# Substitutions in a minibinder against a tick transposon protein

The target is a transposon protein from the tick Rhipicephalus sanguineus, possibly a single domain of it. Its site spans several helices and adjoining loops, mixing hydrophobic and charged side chains.

Target sequence: MQNCFATTDGDAFRLFIHYRLKRGQTIKDYYDEKKRLGSLADLKECHIISGLTDGVPPDVELALAGQSFTSSSEWLAAAQRVETSLKRQTAAANVDFSTACPTKRM

Starting binder, 77 residues: KKNKKDKIKFIYLYLLRILRKKLKLLIKAGGKASRRRIRKVIKEIKQQAKNIKKYFKDDDDIDKELDELNKLIKKIQ

Modelled complex:
């Protein structure tokens, strides 16, 4: 008579599908938490990877779309590369393009 | 245990929605690189459709989702 219990994996699956990268959150922290939820939901690795891509912003999602990953570690490496590229692009736009930043000398 | 088949169905529906979203993003982006990525996503959709139909024949929710995906694929081709 226990088949109607709300289970941890049922709750974890709902949390997994709705978990998205938060403002200011790093890709690494997002990955750790969403992978934890996927594991609690007993999802296969390929499904965890699909969910990881679904929860990132559109510019990151587009950069990863159409790529194939054999493991979530490969996904993380690719997503961190995208994150780094976007951060470098933002830093370049802040007008320190050819001049060394004074704070870097200390 | 009775929820196991329902859980699997919801996972497949979720995956199909993810693939539709990817396809729409690539179409919206346009350009040369997105055509190759679009073809890869279409190939993945067709593979998932085969997998899903093995287990969920004549399921209204799945058939509706696959029909929407096929309409989107026809617009690209």
């Amino acid at each position: 008579m226990q088949n109607c219990f709300a289970t941890t994996d049922g709750d974890a699956f709902r949390l997994f599908i709705h978990y998205r990268l938060k403002r200011g959150q790093t890709i690494k922290d997002y990955y750790d938490e969403k992978k934890r939820l996927g594991s609690l939901a007993d999802l296969k690795e390929c499904h965890i990877i699909s969910g990881l891509t679904d929860g990132v912003p559109p510019d990151v999602e587009l950069a990863l779309a159409g790529q194939s990953f054999t493991s979530s570690s490969e996904w993380l490496a690719a997503a961190q590369r995208v994150e780094t590229s976007l951060k470098r692009q933002t830093a370049a736009a802040n007008v320190d393009f050819s001049t060394a930043c004074p704070t870097k000398r200390m | 245990k009775k929820n196991k088949k329902d859980k699997i169905k919801f996972i497949y529906l979720y995956l199909l929605r993810i693939l539709r979203k990817k396809l729409k993003l690539l179409i919206k982006a346009g350009g040369k690189a997105s055509r190759r990525r679009i073809r890869k996503v279409i190939k993945e959709i067709k593979q998932q459709a085969k997998n899903i139909k093995k287990y969920f024949k004549d399921d209204d929710d799945i058939d509706k989702e696959l029909d929407e995906l096929n309409k989107l694929i026809k617009k690209i081709q």

The binder's first helix lies along the site, running from target D9 and F13, past H47 and D54, to L62 and A65. All structures and binding changes here come from computation, with nothing measured. Each mutant is built on the best design so far and compared with it.

## 1. Y14->W

Y14->W gives a large predicted gain and is carried forward. The tyrosine lies against target I17 and G51 and hydrogen bonds to D54. Tryptophan gives up that bond but also reaches target F13, F16, H47 and S50. Its broader ring probably fills this largely hydrophobic surface more completely.

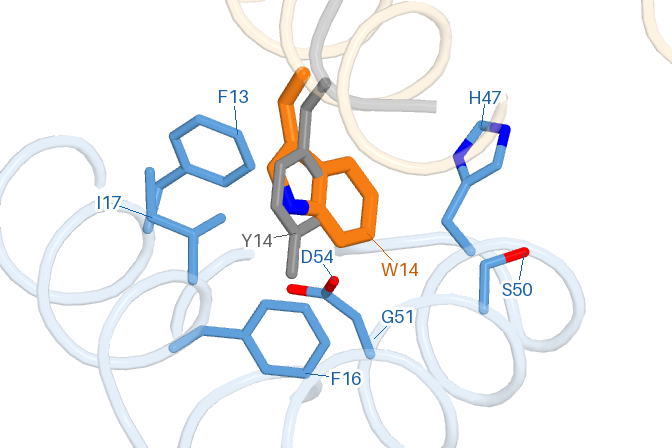
Y14->W beside target F13, F16, I17, H47 and D54, with the old side chain gray, the new one orange and target residues blue. Here and below, any dashes link polar atoms that lie close in one sampled model; some don't hold up in repeat predictions, and the text doesn't count them.

## 2. W14->F/K21->H/L26->V

With W14->F/K21->H/L26->V, computed binding goes down sharply. No reliable pose emerges. The mutant shrinks the ring at 14, removes the lysine paired with target D54 and E61, and shortens the side chain against target A65. Any of these could contribute.

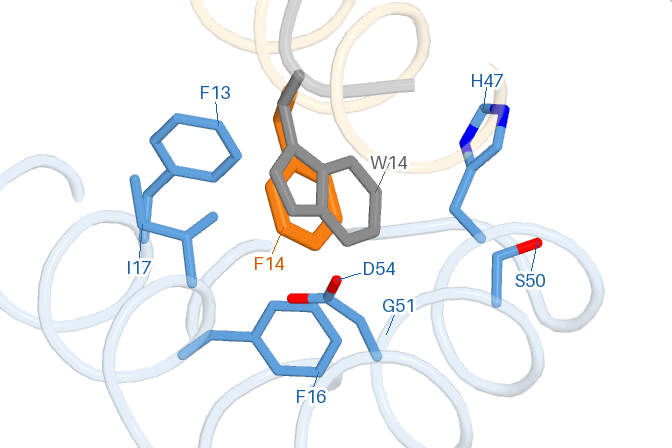
W14->F with target F13, F16, I17 and H47.

## 3. I11->F

I11->F ranks worse. Phenylalanine meets the same target residues as isoleucine: F13, L43 and H47. However, binder K7 loses its salt bridge to target D9, and binder W14 leaves target H47 and S50, suggesting that the bulkier ring disturbs the neighboring fit.

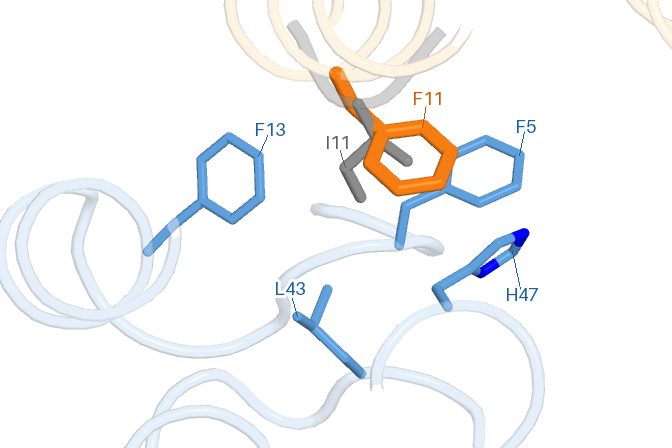
I11->F with target F13, L43 and H47.

## 4. K21->Y

K21->Y is a far poorer predicted binder. Although close to the positive target R20, the lysine forms salt bridges with target D54 and E61 and hydrogen bonds to the D54 backbone. The tyrosine mutant cannot be placed with confidence, perhaps because a rigid ring fits badly among these charged groups.

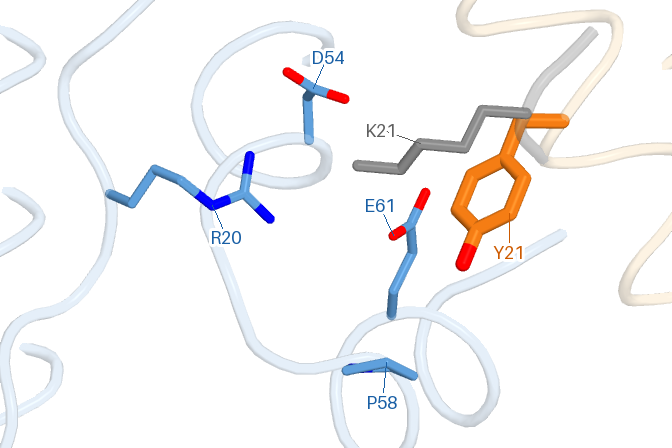
K21->Y with target R20, D54 and E61.

## 5. K22->T

K22->T leaves computed binding about unchanged and is not kept. Threonine rests on target A65 as lysine does, so that contact apparently needs no long, charged side chain. Elsewhere, binder R37 gains a hydrogen bond to the target A63 backbone, while binder W14 leaves target S50.

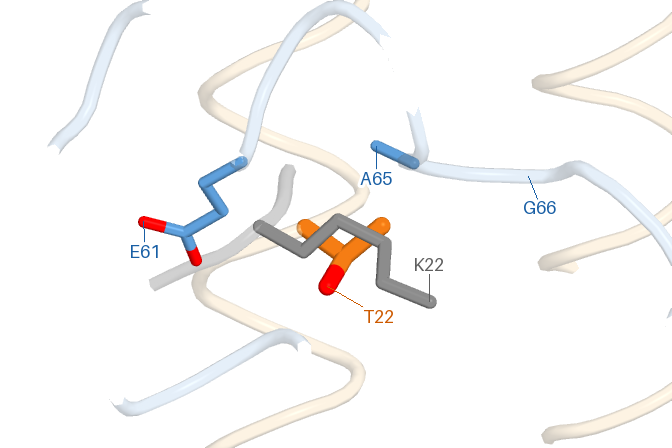
K22->T with target E61, A65 and G66.

## 6. K21->Q/L25->N/K40->S

The predicted effect of K21->Q/L25->N/K40->S is strongly negative. The complex has no dependable pose. The substitutions remove the charge facing target D54 and E61, make the leucine against target E61 and L62 polar, and shorten a lysine that only grazes target G66. Their effects cannot be separated.

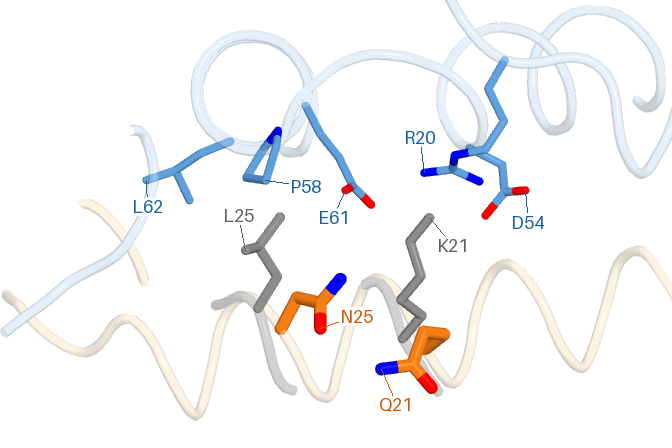
K21->Q/L25->N with target D54, E61 and L62.

## 7. F10->L/L15->D/A29->E

F10->L/L15->D/A29->E brings a large predicted loss. Position 10 keeps only a faint contact with target F13, and aspartate at 15 merely brushes target H47 and S50, where leucine sat against H47. Glutamate at 29 still meets target L62. Looser packing and acids in formerly nonpolar contacts are both plausible causes.

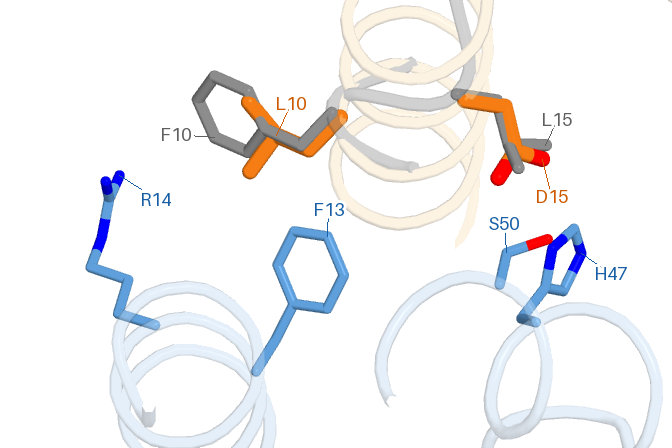
L15->D/F10->L with target F13, H47 and S50.

## 8. K21->N

K21->N ranks about the same and is not adopted. Asparagine only skims target D54, so the salt bridges disappear, as does the like charge near target R20. Binder L25, K40 and V41 gain contacts with target P58, G66 and A65, respectively, which may compensate. Lost charge alone therefore seems insufficient to explain the tyrosine result.

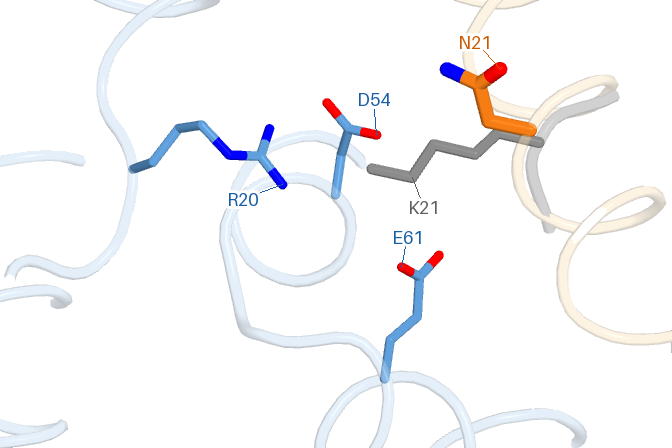
K21->N with target R20, D54 and E61.

## 9. K22->Y/L25->I/R37->T

K22->Y/L25->I/R37->T makes no appreciable predicted difference and is set aside. Tyrosine adds target E61 to the A65 contact, and isoleucine trades target L62 for P58. Threonine lies against target A65, whereas arginine hydrogen bonds to the L62 backbone. The contacts appear to be rearranged without net benefit.

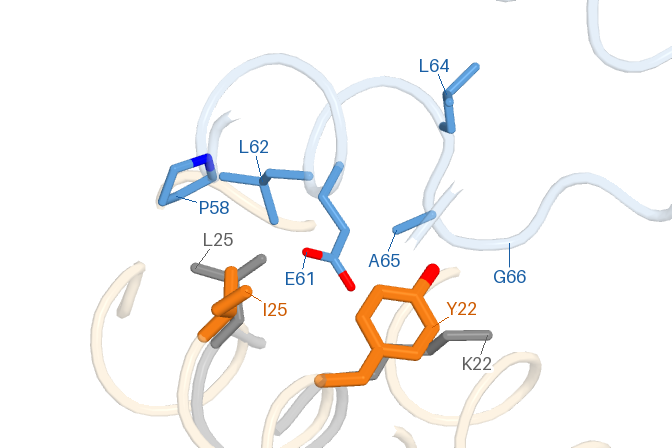
L25->I/K22->Y with target P58, E61, L62 and A65.

## 10. I18->E

I18->E ranks far worse. Isoleucine sits against target S50 and D54, while the glutamate mutant has no trustworthy pose. An acid here would replace a hydrophobic contact and bring negative charge close to D54, both likely unfavorable.

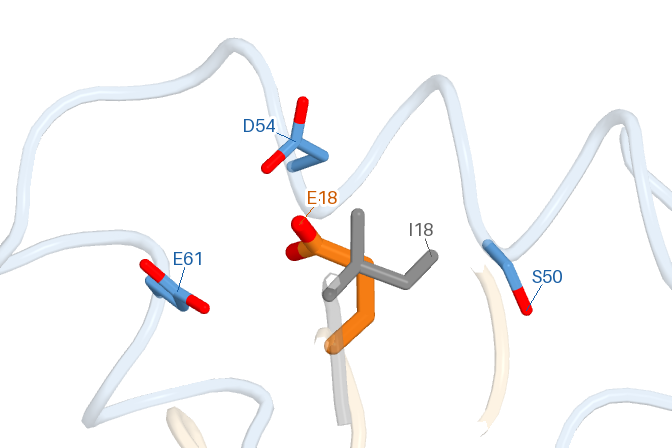
I18->E with target S50, D54 and E61.

## 11. R37->K

R37->K is a better predicted binder and becomes the best design so far. On the second helix, lysine preserves the hydrogen bond to the target L62 backbone and adds packing against A65. Binder L25 also reaches target P58. The slimmer side chain may let this end settle more closely.

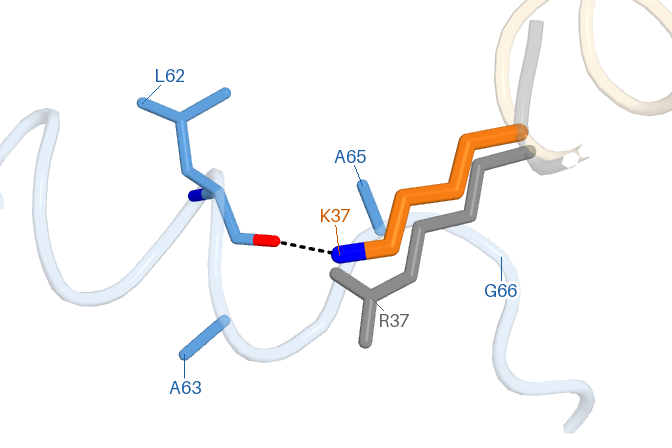
R37->K with target L62, A63 and A65.

## 12. K7->Q

Computed binding goes down with K7->Q. Lysine forms a salt bridge with target D9 and a hydrogen bond to the target A41 backbone, whereas neutral glutamine hardly reaches D9. In this pose, those polar contacts probably help hold the start of the first helix.

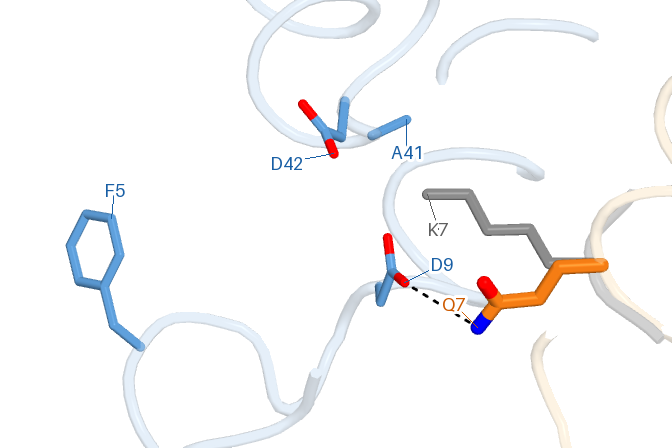
K7->Q with target D9, A41 and D42.

## 13. L26->I

L26->I produces a large predicted loss. Leucine lies against target L62 and A65, but isoleucine only grazes A65. Binder A29 and K37 also lose their contacts with target L62, despite gains elsewhere. Since the side chains are isomers, shape is the likely cause: branching next to the backbone may shorten the useful reach.

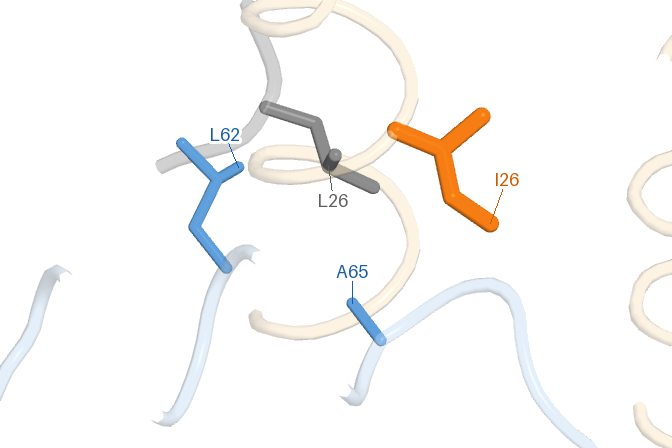
L26->I with target L62 and A65.

## 14. K2->T

The predicted effect of K2->T is neutral, so the lysine stays. Neither side chain makes a lasting target contact from the binder's N-terminal end, consistent with the lack of change.

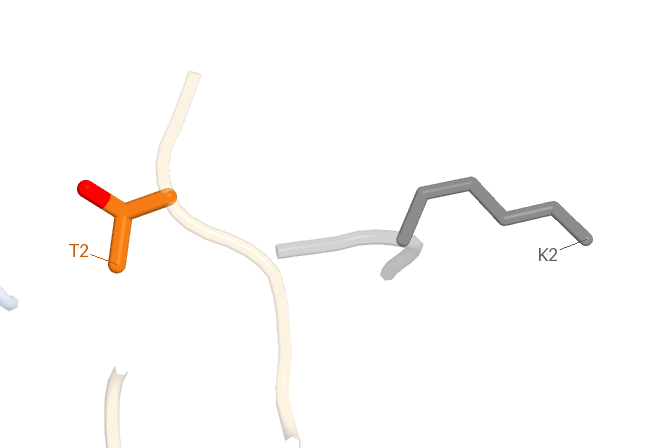
K2->T, with the old binder laid onto the new pose and no target residue near enough to draw.

## 15. K4->Y/L26->I/K71->S

K4->Y/L26->I/K71->S ranks much worse. Positions 4 and 71 make no stable target contact before or after. Isoleucine at 26 again loses target L62, only brushing A65 and G66, and the pose shifts. Given its effect alone, L26->I is probably the main cause.

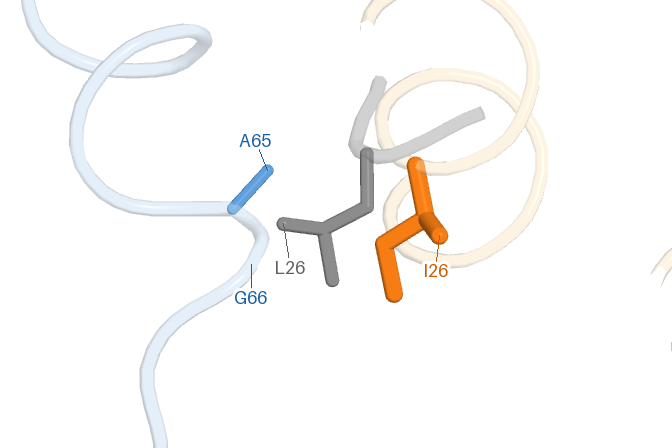
L26->I with target A65 and G66, the old binder laid onto the new pose.

## 16. I18->V/K22->R/A33->I

I18->V/K22->R/A33->I yields a predicted gain and is carried forward. Valine maintains the contacts with target S50 and D54. Where lysine only skims target T53 and E61, arginine lies against A65 and hydrogen bonds to the A65 and Q67 backbones. Isoleucine brings the previously unengaged binder loop onto target G66.

The pose shifts, and binder K7 loses its bond to target A41. A closer hold on the target loop may explain the gain, but no single substitution can be credited.

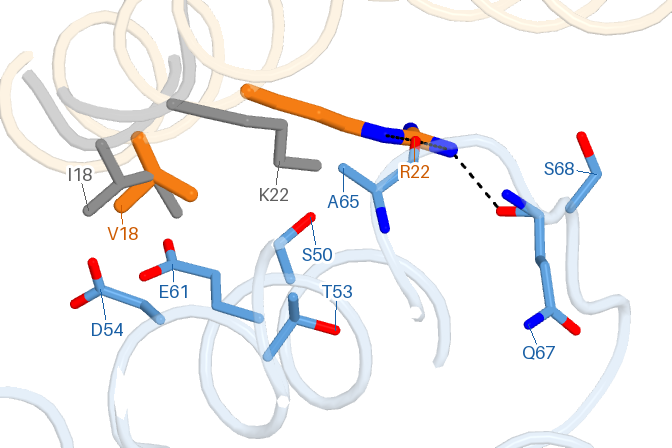
I18->V/K22->R with target S50, D54, A65 and Q67.

## 17. K7->A/F10->I/D67->A

With K7->A/F10->I/D67->A, computed binding holds about level, and the mutant is not kept. K7 now only grazes target D9 and G10, which may be why alanine, with no stable contact, is tolerated. Isoleucine at 10 retains target F13 but loses I17. Binder position 67 has no steady target contact either way.

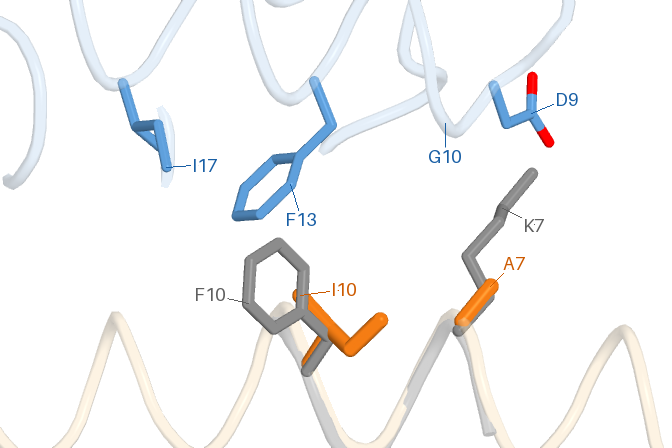
F10->I/K7->A with target D9, G10, F13 and I17.

## The final design

The best design is mutant 16, carrying Y14->W/I18->V/K22->R/A33->I/R37->K. It is a far better predicted binder than the start, with a confidently modelled interface.

Final sequence: KKNKKDKIKFIYLWLLRVLRKRLKLLIKAGGKISRRKIRKVIKEIKQQAKNIKKYFKDDDDIDKELDELNKLIKKIQ

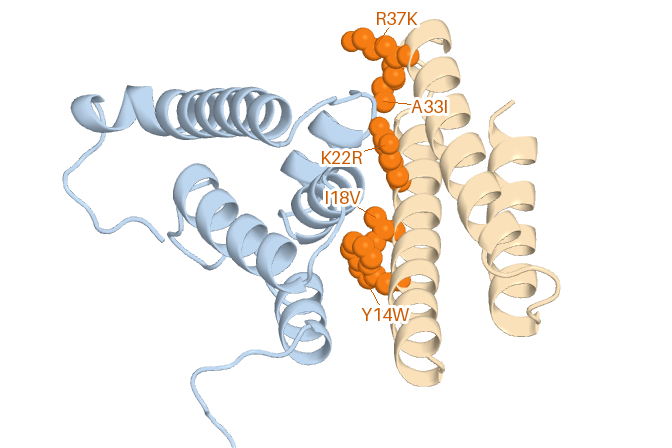
The final complex, with the target pale blue, the binder pale orange and side chains that differ from the start as orange spheres.

## What the target wants

The predictions favor a hydrophobic face on the binder's first helix. Tryptophan at 14, against target F13, F16, I17 and G51, is the clearest single improvement. Around it, they support phenylalanine or isoleucine at 10, isoleucine at 11, leucine at 15, and valine or isoleucine at 18.

Farther along, they favor leucine at 26 against target A65, with a nonpolar neighbor at 25. Lysine at 21 pairs with target D54 and E61, though asparagine is tolerated. Lysine outranks arginine at 37, and arginine at 22 and isoleucine at 33, tested with valine at 18, engage target A65 to Q67. Lysine at 7 appears useful while it reaches target D9.

The predictions disfavor an acid at 18, phenylalanine at 11, tyrosine at 21 and isoleucine at 26. Polar replacements at 15 and 25 are also suspect, though tested only in combinations.